The target was a bacterial metallo-hydrolase of the M20/M25/M40 family. Its binding site combined a largely hydrophobic patch of β-strands with the surrounding loops, one of them rich in glycine and serine.

Target sequence: MSPPRRAALTALLIAGLAAPAPRAAAAAAAEADQAANALAHEILKQLVEINTTDSVGNVTTAAEATAQRFRDAGFPAADIAVLGSNERKKNLVVRLRGTAKHRPVLLIGHLDVVEARREDWSTDPFKLIEKDGYFYGRGTQDMKDAAAAVLTTFIRLQREGYRPNRDVIVALTASTGSSGITGSSSMPSSC

Starting nanobody, numbered sequentially along the chain: QVQLQESGGGLVQAGGSLRLSCAASGTTLSNAILGWYRQAPGKERELVAGISIGGSTGYADSVKSRFTISRDNAKNTVYLQMNSLKPEDTAVYYCAALDLYYSLTEYWGQGTQVTVSS

Predicted complex (target, then binder):
């Protein structure tokens, strides 16, 4: 293989790298998105299937279940907190550490849901049902869906080793109205 | 060691005023969300007033327009001005500081008694 084959092999290698690299990067991105969507679905199911209504629900159960997902994903204990004086209505707080270049940012959501009486539902409101491209269950709209998305994003970024230019903190509160300390706006804040 | 200390409680006649103060040591309040809570005998502790890091305030409906929360970051202190006091305002008042940015910890004072006589 003389110089023309070296030039052709170099051109083939460059063309081969250019051609498969764009498709390989797109396939890897699609696989990562698929894994993130699967995790978000698992977290949404877990959250919906824990009753967090004010009357008989337990928000602390949901907060601890998601705290355990962060422990399993390798978040340091100092970056996970379940806070509050009410045994059944504790708040989840999680920190994704950044480079401390800028002030931390706080994202606020809630884990409690509006009351759902079984007789008002054709299905169990605390069982996630997926039908015709829609999710059904109490909290799929407000706001266990957004909570699942944020939690998934945090876990993905931690596993990828991403370092934002600031700490990003999520607080998922046990109450929107009358108890618990919430985020950067004010106490008492409601959603 | 972080410590919050309330002062300014006491006995006051209905319609009177009191100003509660809460001074912090061992931490700086400038990065905390601050609040006043109260607990009457036999009742759950309830949020009375809160103030964000940026100065936005919120109040329980039962105290709106009568109570004012403020902060003085230079003095590391939060205040509750209580006007037009009613017997139902009788409670132990607690100062709270929530650090969601650094320690992820909530701090509590030991409380100060406010008694409003009719």
């Amino acid at each position: 293989m003389s110089p023309p084959r070296r030039a052709a092999l170099t051109a083939l290698l460059i063309a081969g790298l250019a051609a498969p690299a764009p498709r390989a990067a797109a396939a890897a991105a699609a696989e990562a998105d698929q894994a993130a969507n699967a995790l978000a679905h698992e977290i949404l199911k877990q959250l919906v299937e824990i009753n967090t209504t004010d009357s008989v629900g337990n928000v602390t159960t949901a907060a601890e279940a998601t705290a355990q997902r962060f422990r399993d994903a390798g978040f340091p204990a100092a970056d996970i907190a379940v806070l509050g004086s009410n045994e059944r209505k504790k708040n989840l707080v999680v920190r994704l550490r950044g480079t401390a270049k800028h002030r931390p940012v706080l994202l606020i959501g809630h884990l409690d849901v509006v009351e759902a009486r079984r007789e008002d539902w054709s299905t169990d409101p605390f069982k996630l049902i997926e039908k015709d491209g829609y999710f059904y269950g109490r909290g799929t709209q407000d706001m266990k869906d957004a909570a699942a998305a944020v939690l998934t994003t945090f876990i993905r970024l931690q596993r990828e080793g991403y370092r934002p230019n600031r700490d990003v903190i999520v607080a998922l509160t046990a109450s929107t109205g009358s108890s618990g300390i919430t985020g950067s706006s004010s106490m008492p804040s409601s959603c | 060691q972080v410590q919050l200390q309330e002062s300014g409680g006491g006995l006051v006649q209905a319609g009177g005023s009191l100003r509660l103060s809460c001074a912090a040591s061992g931490t700086t309040l400038s990065n905390a969300i601050l609040g006043w809570y109260r607990q009457a005998p036999g009742k759950e502790r309830e949020l009375v007033a809160g103030i964000s890091i940026g100065g936005s305030t919120g109040y329980a409906d039962s105290v709106k327009s009568r109570f004012t929360i403020s902060r003085d970051n230079a003095k590391n202190t939060v205040y509750l001005q209580m006007n037009s006091l009613k017997p139902e305002d009788t409670a132990v008042y607690y100062c709270a500081a929530l650090d969601l940015y650094y320690s992820l910890t909530e701090y509590w004072g030991q409380g100060t008694q406010v008694t409003v006589s009719s």

Initially, CDR3 supplied most of the interface. Binder L100 lay against target V93 and L106, while binder L104 covered D79, V93 and R95. Binder Y101 and Y102 rested on target P104 and made backbone hydrogen bonds to R95, and binder E106 met L83 and G84. Target I181 was surrounded by the nanobody's I33, Y37 and L98.

Each candidate was made from the template, meaning the best design up to that point. All structures, and all gains, losses and unchanged outcomes, were computed rather than measured.

The first candidate carried G58V, at a CDR2 glycine with no stable target contact. The mutation was expected to enhance affinity and entered the template. The nanobody shifted, although valine only grazed target I181. Replacing a flexible glycine may have favored a better orientation, since so light a contact explained little.

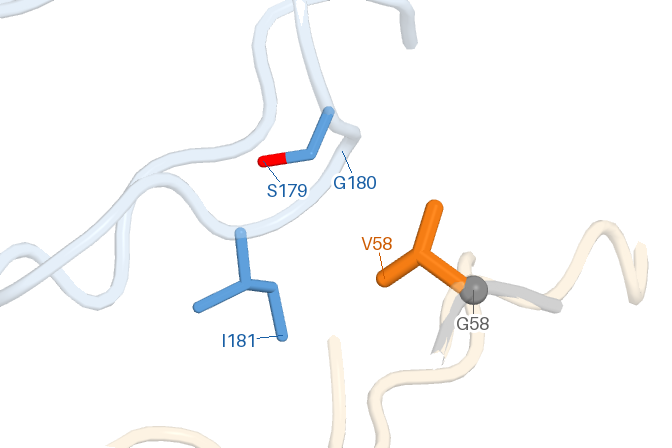
G58V near target S179, G180 and I181, with the old binder superposed on the new pose (old side chain gray, new one orange, target residues blue). The close-ups each come from a single predicted structure, whose polar contacts are dashed; some don't hold up in repeat predictions, and the text doesn't count them.

Next came N31D/Y101L/T105R. In CDR3, Y101 leaned on target P104, whereas T105, like N31 in CDR1, had no regular partner. Enhanced affinity was predicted, and all three mutations were kept. D31 formed a salt bridge with target R103, L101 preserved the proline contact, and R105 remained unengaged. The new charge pair was a plausible contributor, but its share could not be separated.

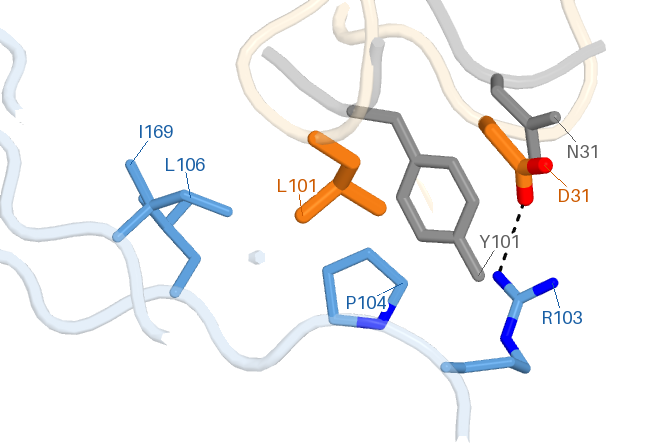
Y101L and N31D with target R103, P104, L106 and I169.

I53F/L98M changed a CDR2 isoleucine without lasting contacts and a CDR3 leucine that by now rested on target M187. The pair was expected to enhance affinity and was carried forward. In a shifted pose, F53 reached target L106 and M98 settled against I181. Binder E106 gained packing against target G84, while binder I33 left C191. A broad aromatic ring and a flexible methionine probably suited these nonpolar surfaces.

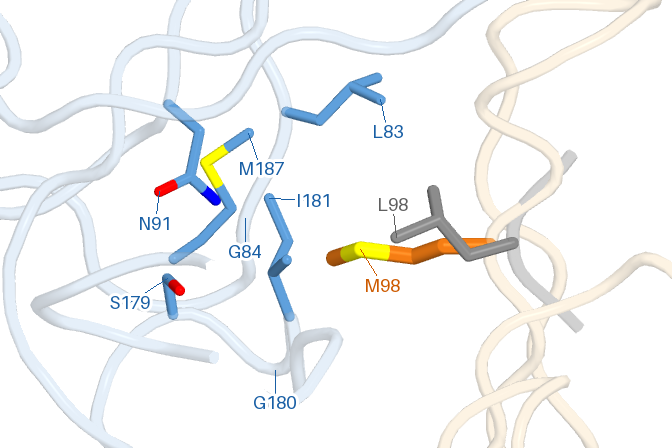
L98M among target L83, G84, I181 and M187.

L104P replaced the CDR3 leucine spanning target D79, V93 and R95. A large reduction in affinity was expected, so the template stood. The nanobody could not be placed reliably. Proline has less reach than leucine, lacks an amide hydrogen and restricts the backbone, so it may have disturbed both packing and loop shape.

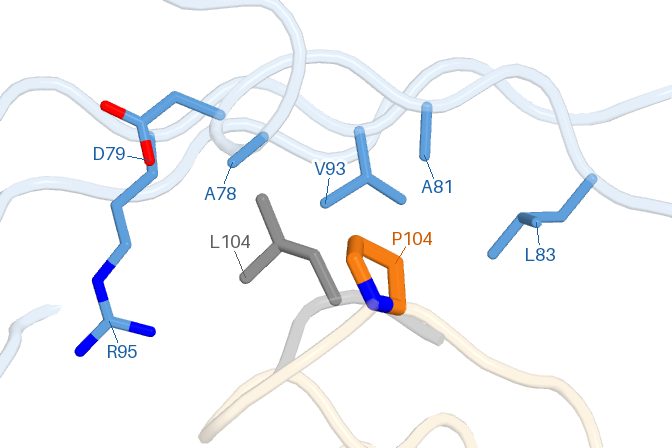
L104P with target D79, V93 and R95.

In L100V/Y102D, the original CDR3 leucine touched target V93, L106 and I181, and the tyrosine engaged P104 and R95. This candidate was expected to reduce affinity sharply and was set aside. No dependable binding orientation emerged. Valine may have been too short to bridge the hydrophobic residues, or aspartate a poor substitute for a ring against proline; either could have sufficed.

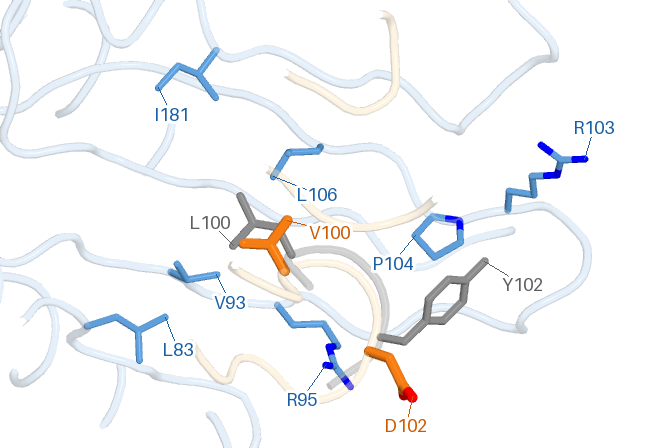
L100V and Y102D with target V93, R95, P104, L106 and I181.

L101F/Y102S/L104P altered both CDR3 residues lying on target P104, along with the leucine over D79, V93 and R95. Predicted affinity fell steeply, and none of the mutations was retained. The geometry of the complex was again uncertain. Because L104P alone had done similar damage, this said little about F101 or S102.

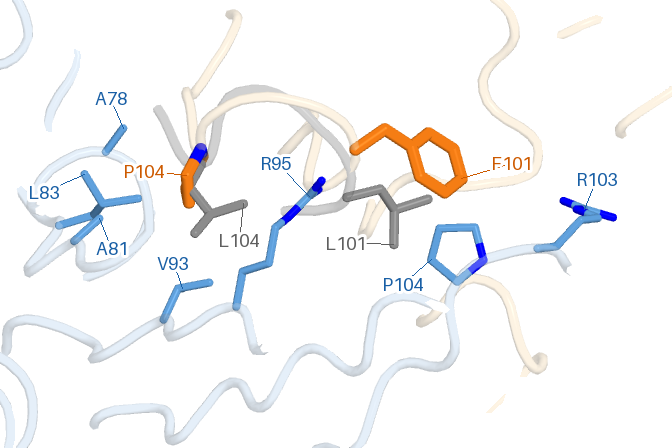
L104P and L101F with target V93, R95, R103 and P104.

L101T changed just one CDR3 residue, the leucine against target P104. It was expected to reduce affinity greatly, and leucine stayed. There was no trustworthy pose to inspect. Since both tyrosine and leucine had been accommodated here, the small, polar threonine probably offered too little nonpolar surface to the proline ring.

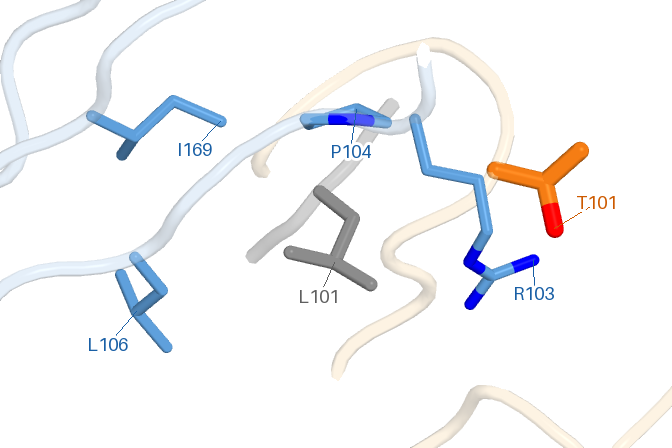
L101T, superposed on the earlier design's pose, near target R103, P104, L106 and I169.

D31S/L100Y exchanged the CDR1 aspartate paired with target R103 and the CDR3 leucine touching V93, L106 and I181. Expected affinity was about the same, leaving the template in place. The nanobody moved, and Y100 contacted target L83, V93, L106 and A171 while hydrogen bonding to N91. The R103 salt bridge disappeared, as did binder E106's packing on G84, but framework E44 paired with target R88. Gains and losses may have cancelled.

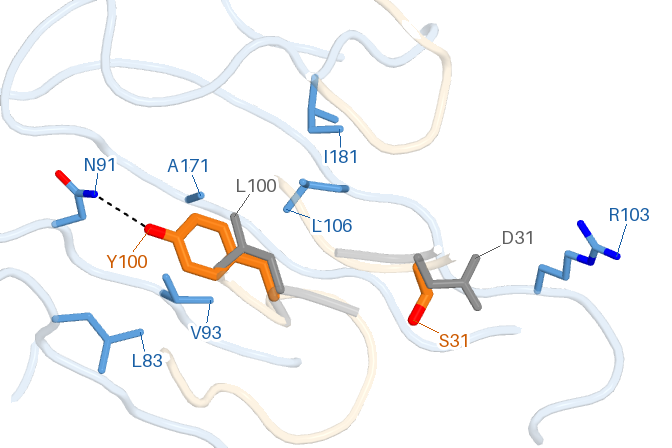
L100Y and D31S with target L83, N91, V93, R103 and L106.

M98L restored the starting residue where the CDR3 methionine lay on target I181. The reversion was expected to reduce affinity and was dropped. With the pose altered, leucine merely brushed target L83; binder I33 picked up M187, and binder E106 lost its packing on G84. This single change supported a contribution from methionine itself, perhaps because its longer, unbranched chain reached I181 more easily.

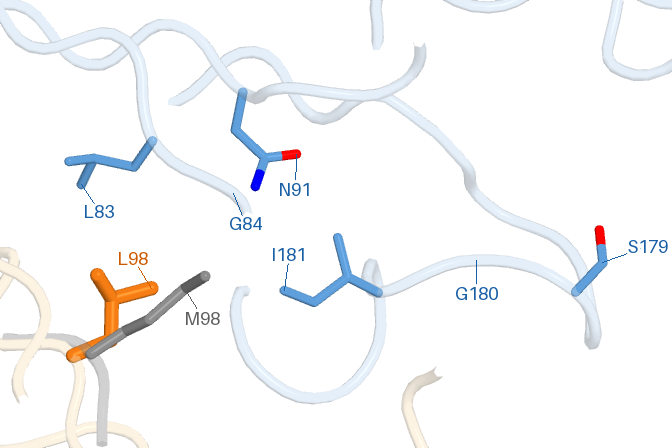
M98L near target L83, G84 and I181.

S52G removed a CDR2 side chain that skimmed target T182. Little change in affinity was predicted, and the template kept serine. Glycine made only glancing contact with target S186 and M187, suggesting that neither residue contributed much.

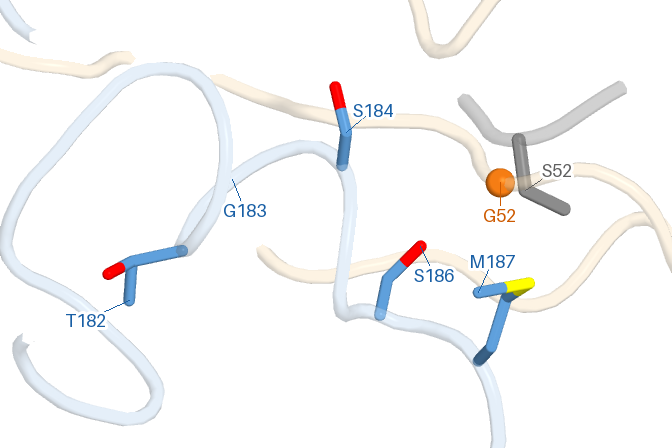
S52G beside target T182, S186 and M187.

I51R/L104W combined a mutation at an unengaged CDR2 isoleucine with one at the CDR3 leucine covering target D79, V93 and R95. Strongly reduced affinity was expected, and the candidate was discarded. Tryptophan kept those partners and added I80, A81 and V94, while R51 just reached S179. However, the nanobody shifted, bringing framework W108 onto target M187 and detaching binder E106 from L83 and G84. The bulky indole may have displaced the loop, or arginine may have disturbed the nanobody's own packing.

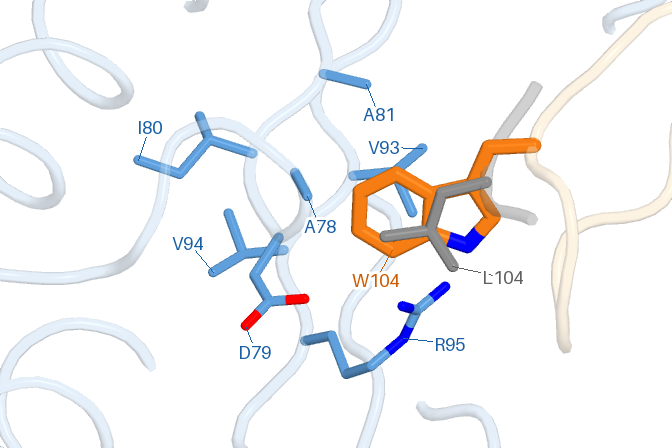
L104W with target D79, I80, A81, V93, V94 and R95.

L29I/I33H lay entirely in CDR1, where L29 had no persistent target contact and I33 touched target I181. Together the mutations were expected to enhance affinity, and this became the template. H33 retained the I181 contact and added a hydrogen bond to the T182 backbone, while framework L47 gained contact with target S178. Histidine's mix of flat surface and polar atoms probably suited this loop, although I29, still without a target partner, could have helped indirectly.

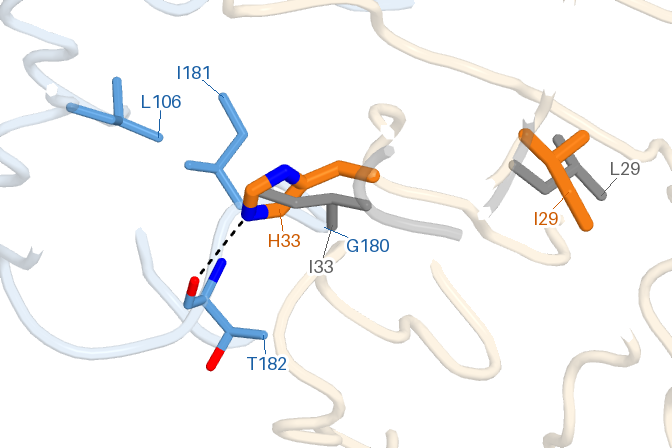
I33H and L29I with target L106, G180, I181 and T182.

In CDR2, S52G/V58N replaced the serine grazing target T182 and the valine that now sat against T176 and T182. The combination was expected to reduce affinity and was not adopted. G52 still grazed T182, but N58 only skirted G177, S178 and G183. Framework Y37 also switched its hydrogen bond from the backbone of target S179 to that of G180. Loss of valine's compact nonpolar packing seemed the likeliest cause.

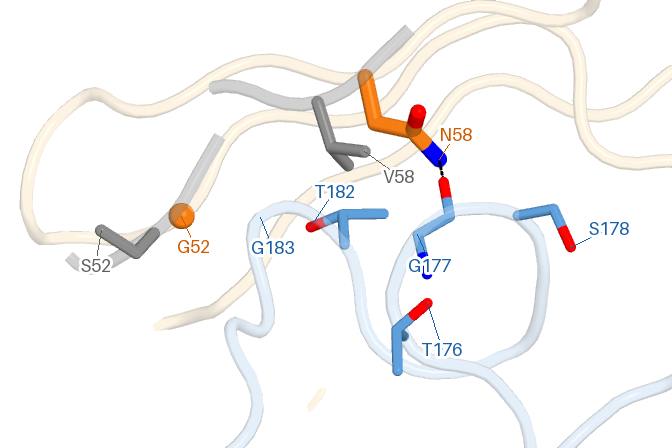
V58N and S52G beside target T176, G177, S178, T182 and G183.

T57Y enlarged a CDR2 residue in marginal contact with target T182. Affinity was predicted to decline, so threonine remained. Tyrosine found no consistent partner, and framework L47 lost contact with target G180. These small differences did not clearly explain the result.

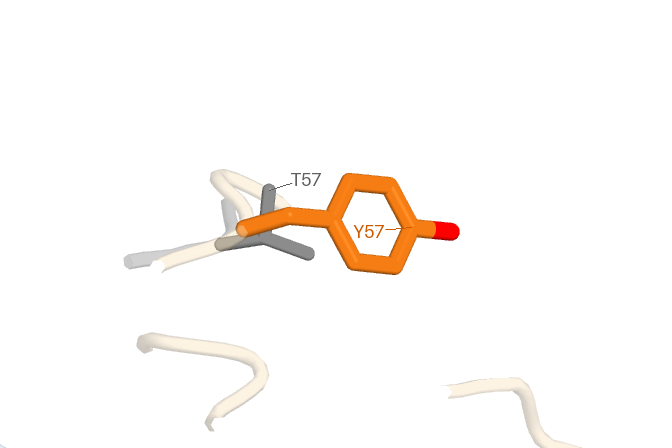
T57Y, with no target residue near enough to draw.

S52G was then tried alone on the updated template, where the serine still lightly touched target T182. Expected affinity was essentially unchanged, and the template was retained. Glycine kept the same faint contact, which pointed to V58N as the source of the loss in S52G/V58N.

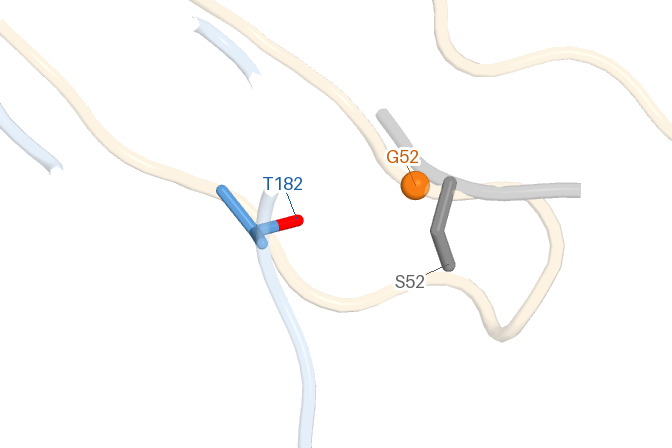
S52G beside target T182.

S52G/E106I paired that mutation with replacement of the CDR3 glutamate that lay against target L83 and hydrogen bonded to the G84 backbone. A large drop in affinity was expected, and neither change was kept. In the shifted complex, G52 made a backbone hydrogen bond to target T182, but I106 scarcely reached L83. Since S52G alone was neutral, the likely cause was E106I, whose side chain could not accept a hydrogen bond.

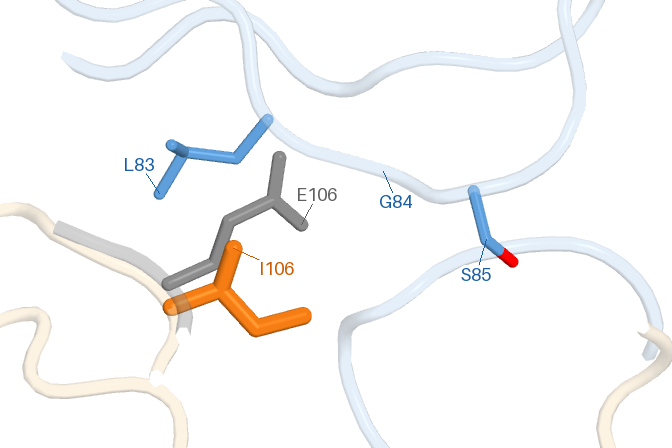
E106I with target L83, G84 and S85.

The best design overall was therefore L29I/N31D/I33H/I53F/G58V/L98M/Y101L/T105R. Its interface was modelled with confidence, and its mutations together were expected to enhance affinity greatly over the starting nanobody.

Final sequence: QVQLQESGGGLVQAGGSLRLSCAASGTTISDAHLGWYRQAPGKERELVAGISFGGSTVYADSVKSRFTISRDNAKNTVYLQMNSLKPEDTAVYYCAAMDLLYSLREYWGQGTQVTVSS

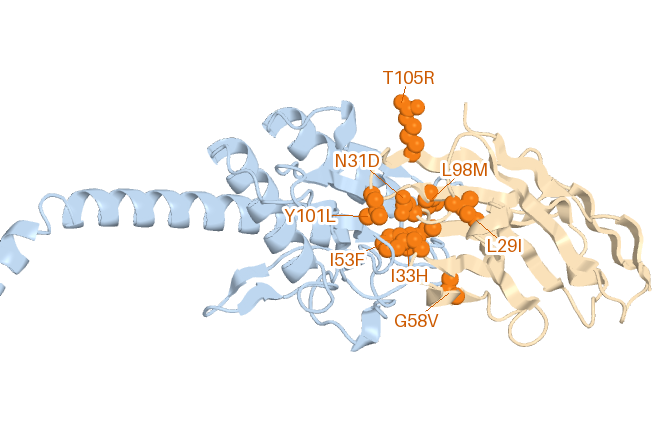
The whole final complex, with the target pale blue, the binder pale orange and side chains differing from the start as orange spheres.

The predictions favored a binder whose CDR3 covered the target's hydrophobic surface: L100 on V93 and L106, L104 across D79, V93 and R95, substantial side chains such as L101 and Y102 on P104, and methionine rather than leucine at binder position 98 against I181. Nonpolar V58 suited target T176 and T182, while binder E106 supplied a hydrogen bond acceptor for the G84 backbone. Binder D31 opposite R103, H33 against I181 and T182, and F53 on L106 also belonged to favored designs, though none was tested alone.

The predictions argued against proline at binder position 104, threonine at 101 and tyrosine at 57, and probably against asparagine at 58 and isoleucine at 106. L100V/Y102D and I51R/L104W were disfavored as pairs. Extra bulk appeared useful only when the nanobody could also keep its hold on target L83 and G84.